The target was the type III chaperone protein ShcA from Pseudomonas: MSSLFYKTLLDDFSRSMEMHALVFDDKGACNLIIDKAFALTLLRDDTHQRLLLIGLLEPHEDLPLQRLLAGALNPLVNAGPGIGWDDQSGLYHAYQSIPREKVSVEMLKLEIAGLVEWMRCWREART

The starting binder was this nanobody, numbered sequentially along its chain: QVQLQESGGGLVQPGGSLRLSCAASGFPSEVLIDSWVRQAPGEGREWVSSILTITESTYYADSVKGRFTIARDNVKNTLYLLMDSLKSDDTAVYYCARYDYPGIIDSWGQGTQVTVSS

The predicted pose of the binder on its target:
Amino acid sequence: MSSLFYKTLLDDFSRSMEMHALVFDDKGACNLIIDKAFALTLLRDDTHQRLLLIGLLEPHEDLPLQRLLAGALNPLVNAGPGIGWDDQSGLYHAYQSIPREKVSVEMLKLEIAGLVEWMRCWREART
Amino acid sequence: QVQLQESGGGLVQPGGSLRLSCAASGFPSEVLIDSWVRQAPGEGREWVSSILTITESTYYADSVKGRFTIARDNVKNTLYLLMDSLKSDDTAVYYCARYDYPGIIDSWGQGTQVTVSS
């Protein structure tokens, strides 16, 4: 039941974005590359009834870590993602979630676009 | 679902060089990140280096920047770590790790010992 929903979701999303067919793997994950520059992962969290959207960020030598944390602190004003650091890969994760009852192709498009734009601003914040 | 095997470790004097290899076997799924992680005796694991397979971007821990180089050979499905200017602090078991998605290591190798001793 839920696997058919997510299969249909990814089929419809892939078609609307003119991408190759996307699938969740046996761990409930689907990796995306946006604009050949932004690595994102869709991750099913069936235990908490949500779809996670996780972006990978490189360390930013020109900006202090506090700047990254500040970008995530005030979601009402800056609408930033949650930020985590993975000490086993050395990368930061910017993440958002969509409650299962709100998951749709339209919501996925909006959330992906928002996260990518946030990541783009972060990477370009040199000056 | 993927088996990883490290090799190329050994005993080397300070200032020396080694090349570690990590061969993958089995039928690989999508791989997002390949990493090297090390563990000295009695210590926790320490991230060393990563490569994103899609963009081929490379990242290094500060302790190894300028001395170590991560590389991937997609034809051989092999990950490398080229280590130059080795120090005694680099003594550790080195593991390769493979991630299908962020935050969860999908496969680990058995490790290869690197010992830097004068």

All structures and changes in binding described here were computed, not measured.

In step 1, the predicted effect of E30T+P102F was weaker binding. Binder P102 had rested against target strand residues T41, I54, L56 and H93, whereas E30 had only grazed target N31. The variant could not be placed reliably. Phenylalanine may have been too bulky for the proline's site, although the two mutations were not separated.

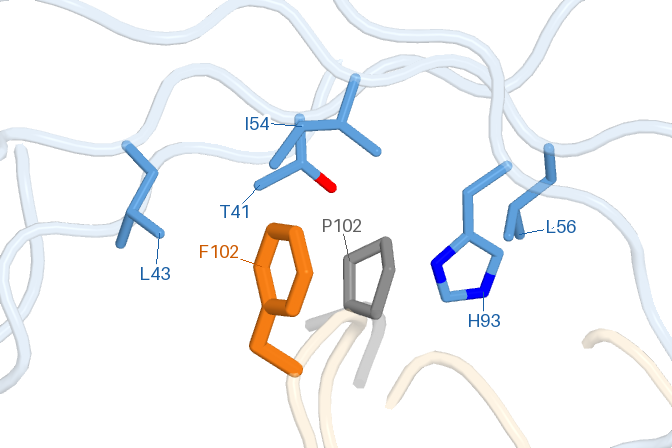
P102F is shown near target T41, I54, L56 and H93, with the old side chain gray, the new one orange and target residues blue. Here and below, any dashes link polar atoms that lie close in one sampled model; some don't hold up in repeat predictions, and the text doesn't count them.

In step 2, with Y101W+D106I in place, predicted engagement was worse than for the running best, still the starting design. Binder Y101 had lain against target K27, A29, T41 and L43, while D106 had no lasting partner. No dependable complex emerged, so poor accommodation of the larger indole ring was only a possibility.

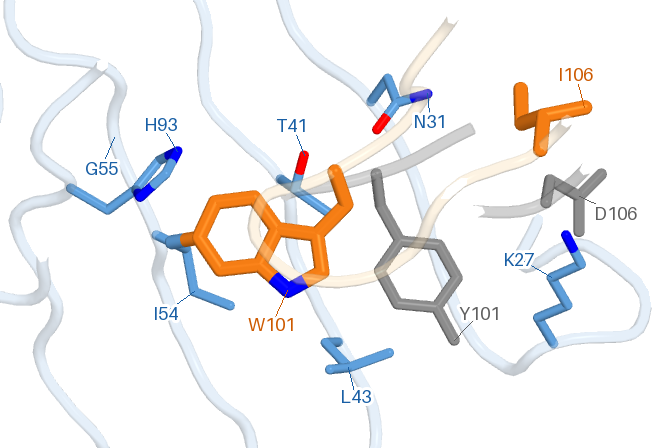
Y101W+D106I is shown with target K27, N31, T41 and L43.

Step 3, I33Q+Y101N, gave a weaker predicted binder than the running best. Binder I33, in CDR1, had touched target L56, S89 and L91. Both mutations put polar amides where hydrophobic surface had been packed, which plausibly made burial less favorable, but the variant's position was too uncertain to check.

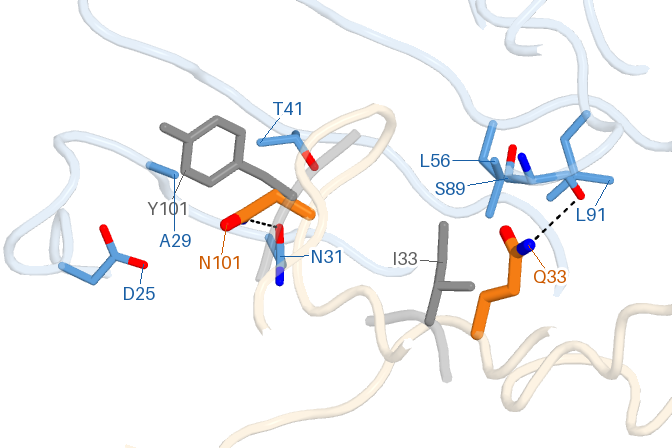
I33Q+Y101N is shown with target A29, T41, L56, S89 and L91.

For Y101L+P102L, in step 4, predicted affinity was lower. Leucine kept both CDR3 positions hydrophobic, yet no convincing arrangement replaced their contacts around target T41. Hydrophobicity alone seemed insufficient, and side-chain shape or loop conformation probably mattered too.

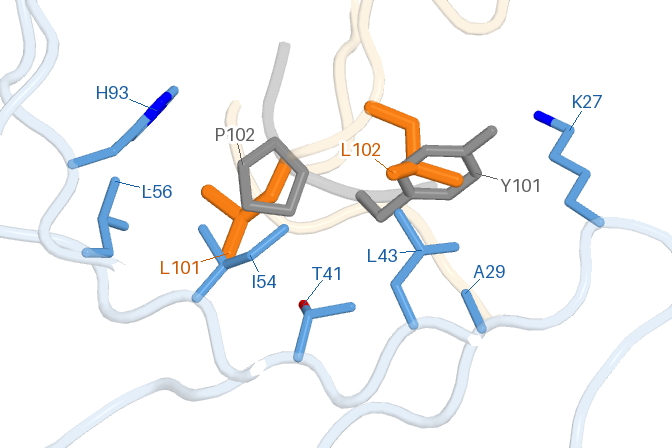
Y101L+P102L is shown with target T41, L43, I54 and L56.

In step 5, S57R+Y101A+P102A was expected to leave binding about the same. The nanobody shifted, and its previously unengaged position 57 formed a salt bridge with target E58. Binder A101 touched target L40 and L56 and made backbone hydrogen bonds with T41 and H93, while A102 kept only target T41 and I54 from the proline's contacts. Binder L52, I54 and Y59 gained target E58, A37 and P59, respectively. Gains and losses may have cancelled, and the starting design remained the running best.

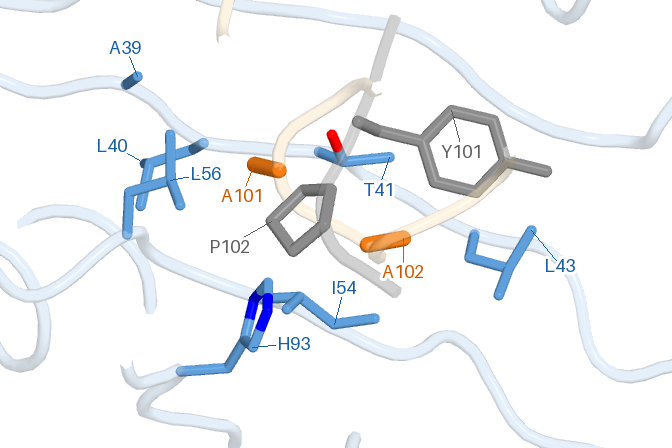
Y101A+P102A is shown near target L40, T41, I54 and H93, with the old binder superimposed on the new pose.

In step 6, with L52I+T55N+S57R in place, the target was predicted to be engaged better. All three CDR2 mutations converged on target E58. Binder I52 kept the leucine's contact with target L56 and added E58 and L91. Positions 55 and 57 had lacked steady partners, but N55 now hydrogen-bonded to E58 and R57 formed a salt bridge with it. An amide donor and a positive charge both suit a carboxylate, which probably helped. Elsewhere, binder Y59 gained target P59 and Y101 hydrogen-bonded to target D25, while binder I33 and P102 lost target S89 and H93, respectively. This variant became the running best.

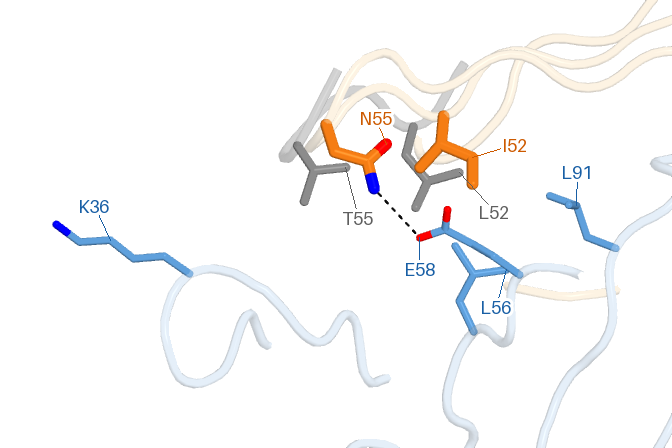
L52I+T55N is shown with target L56, E58 and L91.

Step 7, Y99H+I105S, produced a stronger predicted binder and was carried forward. Binder H99 still lay against target Q88 and S89, although it lacked the tyrosine's hydrogen bonds to target D86 and the S89 backbone. S105 only brushed target Q88, where isoleucine had packed, and binder I33 regained target S89. These changes, mostly losses, did not readily explain the improvement.

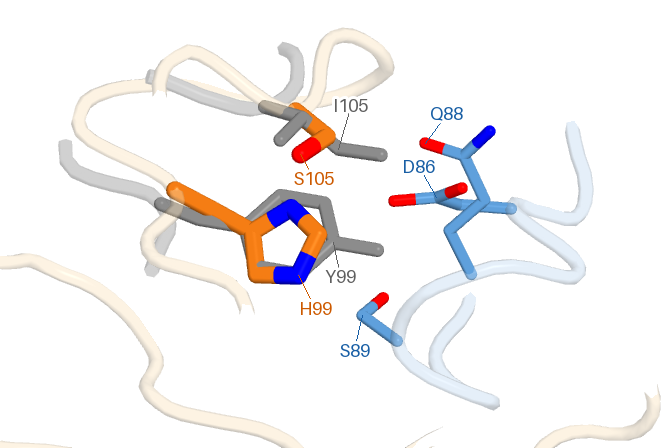
Y99H+I105S is shown with target D86, Q88 and S89.

For V31Y+Y101A+I104V, in step 8, computed affinity was higher. Binder A101 touched target T41 and I54, where tyrosine had covered A29, T41 and L43. Position 104, formerly just grazing target D86, now settled against target K27 and L43, perhaps using room the ring had vacated. Binder Y31 made slight contact with target N31, where valine had no regular partner. Binder D100 gained a hydrogen bond to N31 but also approached the like-charged target D25. No single mutation could be credited, and all three joined the running best.

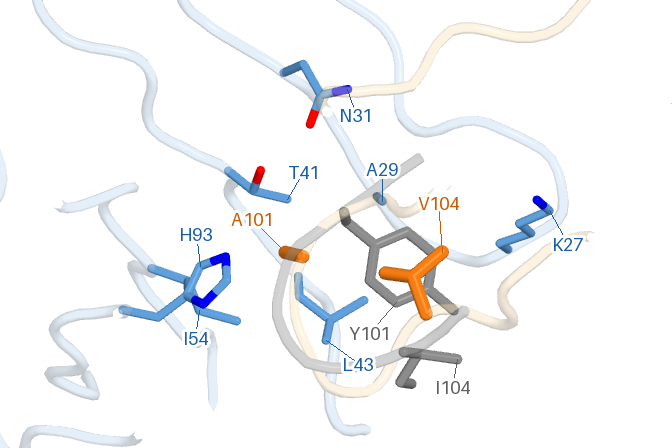
Y101A+I104V is shown with target K27, T41, L43 and I54.

In step 9, the predicted effect of I52K+Y59V+H99T was much weaker binding. Binder I52 and Y59 had together covered target L56, E58, P59 and L91, with Y59 also hydrogen-bonding to E58, and H99 had bonded to the target Q88 backbone. The variant had no trustworthy placement. Putting a charge beside leucines while shortening two contacting side chains may have removed too much support.

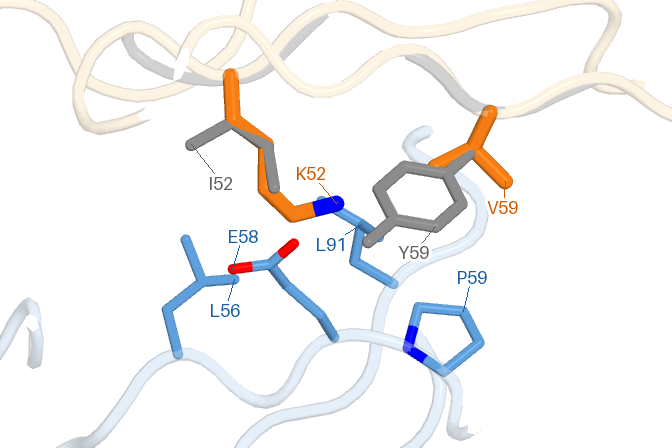
I52K+Y59V is shown near target L56, E58, P59 and L91, with the variant superimposed on the earlier design's pose.

In step 10, with S50F+S105A+D106E in place, modelled engagement was far worse. Binder S50 had hydrogen-bonded to the target S89 backbone, whereas F50 lay against target L56, E58, P59 and L91 in a shifted complex. Binder S35 and W47 lost their hydrogen bonds to the backbone of target Q88 and S89, and binder I33 lost S89 as well. A105 rested more fully on target K27, but E106 moved from the edge of target Q88 toward the like-charged D86. The added packing apparently could not repay the lost hydrogen bonds and possible repulsion.

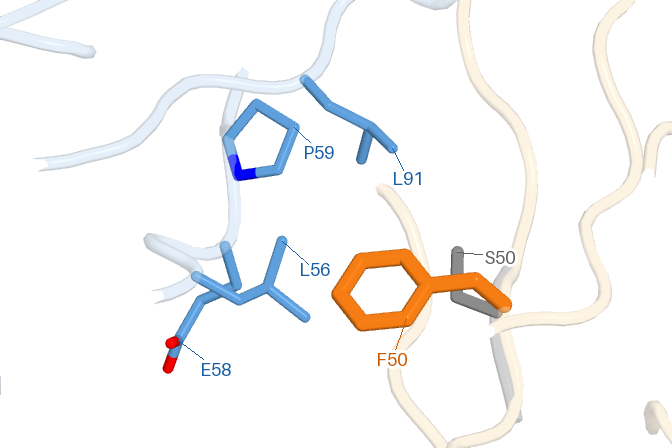
S50F is shown near target L56, E58, P59 and L91, with the old binder superimposed on the new pose.

Step 11, L32H+V104D+S105W, gave a far weaker predicted binder. Binder D104 abandoned the valine's contacts with target K27 and L43, and H32 lost the leucine's faint ones. W105 made a backbone hydrogen bond with target K27, but binder S35 lost its bond to target Q88, and P102 replaced A101 against target I54. Despite the nearby lysine, position 104 seemed better served by a nonpolar group than by an acid.

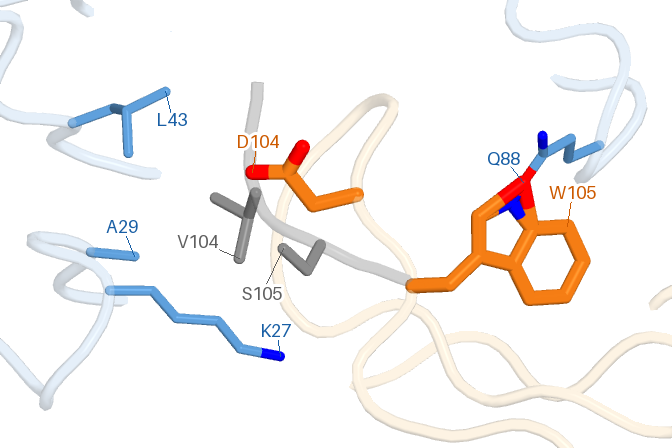
V104D+S105W is shown with target K27, L43 and Q88.

For I52V+A101V, in step 12, predicted affinity was lower. One carbon shorter, binder V52 kept target L56 but no longer reached E58 or L91. The larger V101 kept target T41 yet lost target I54, and binder V104 lost target K27. Even conservative mutations appeared to disturb a close fit.

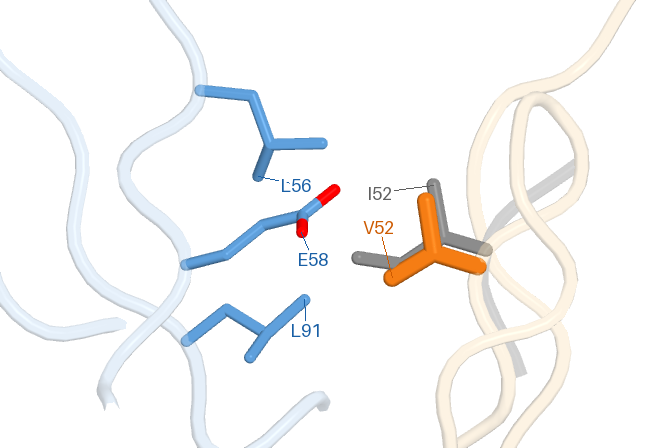
I52V is shown with target L56, E58 and L91.

In step 13, S50F+D100N was expected to weaken binding greatly. Asparagine removed the binder's negative charge near target D25, but phenylalanine removed the hydroxyl suited to bonding with the target S89 backbone. No reliable structure was obtained. Its presence in step 10 as well made S50F the likelier cause, although it was never tried alone.

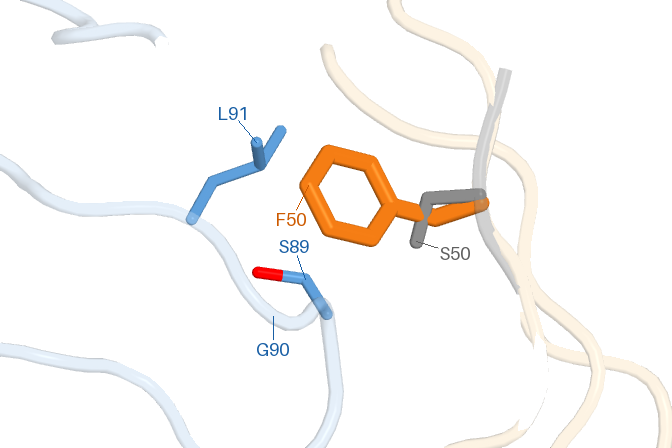
S50F is shown near target S89, G90 and L91, with the variant superimposed on the earlier design's pose.

In step 14, with I52K+H99L+A101H in place, predicted engagement was far worse. In a shifted complex, binder K52 formed a salt bridge with target E58 but left L56 and approached the positive R123, while binder N55 and R57 both lost their bonds to E58. L99 gave up target Q88 and S89, merely skimming D86, and binder S35 also released Q88. H101 gained hydrogen bonds to target D25 and N31, but these new polar contacts seemingly did not replace the old network.

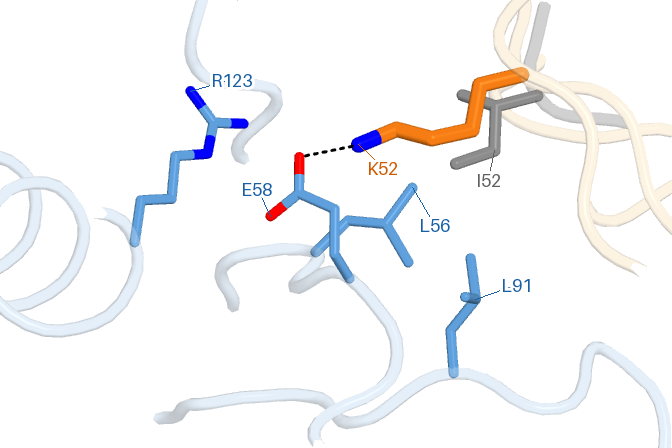
I52K is shown with target L56, E58, L91 and R123.

Step 15, E30N+A101P+P102G, made a much weaker predicted binder. Binder P102 had sat against target H93 and Y95, whereas glycine scarcely reached target I54 and H93. P101 kept target T41 and exchanged target I54 for A39, and binder V104 lost target K27. Neither a backbone hydrogen bond between binder N30 and target N31 nor the separation of binder R57 from target R123 compensated. Moving the proline and adding a flexible glycine may have unsettled CDR3.

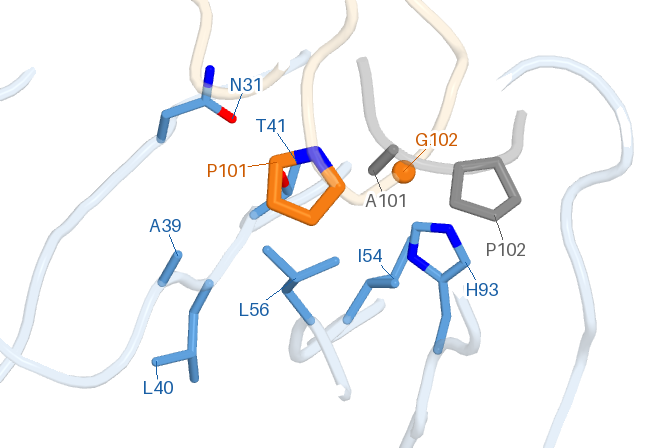
A101P+P102G is shown with target A39, T41, I54 and H93.

The overall best came from step 8, carried V31Y+L52I+T55N+S57R+Y99H+Y101A+I104V+I105S, and was predicted to bind far better than the starting design, with a confidently modelled interface: QVQLQESGGGLVQPGGSLRLSCAASGFPSEYLIDSWVRQAPGEGREWVSSIITINERTYYADSVKGRFTIARDNVKNTLYLLMDSLKSDDTAVYYCARHDAPGVSDSWGQGTQVTVSS

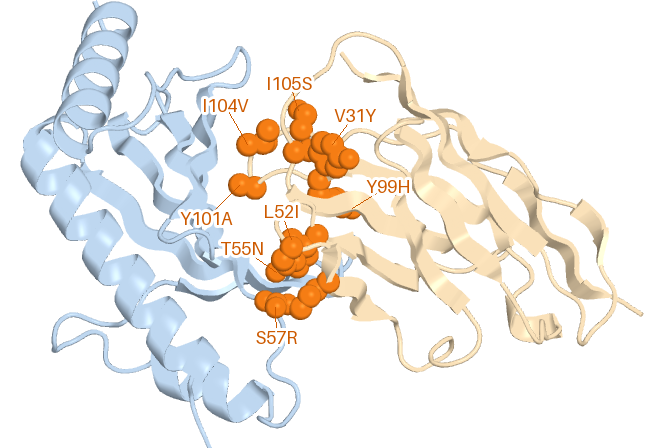
The whole final complex is shown with the target pale blue, the binder pale orange and side chains that differ from the start as orange spheres.

The predictions favored a binder that held three parts of ShcA, although mutations always came in groups, so single-position preferences remained inferences. Around target L56, E58 and L91, they favored isoleucines at binder positions 33 and 52, with N55, R57 and Y59 offering hydrogen bonds and positive charge to the glutamate. At the target Q88–G90 loop, they favored small hydroxyl side chains at binder 35 and 50 to reach the backbone, alongside the rings of W47, H99 and W108. Across the target strands and neighboring K27, they favored compact nonpolar residues in CDR3, namely A101, P102 and V104. They disfavored variants with bulk at binder 50, lysine or a shorter side chain at 52, a large residue or glycine at 102, or an acid at 104, and those that gained contacts at the expense of the hydrogen bonds to target E58, Q88 and S89.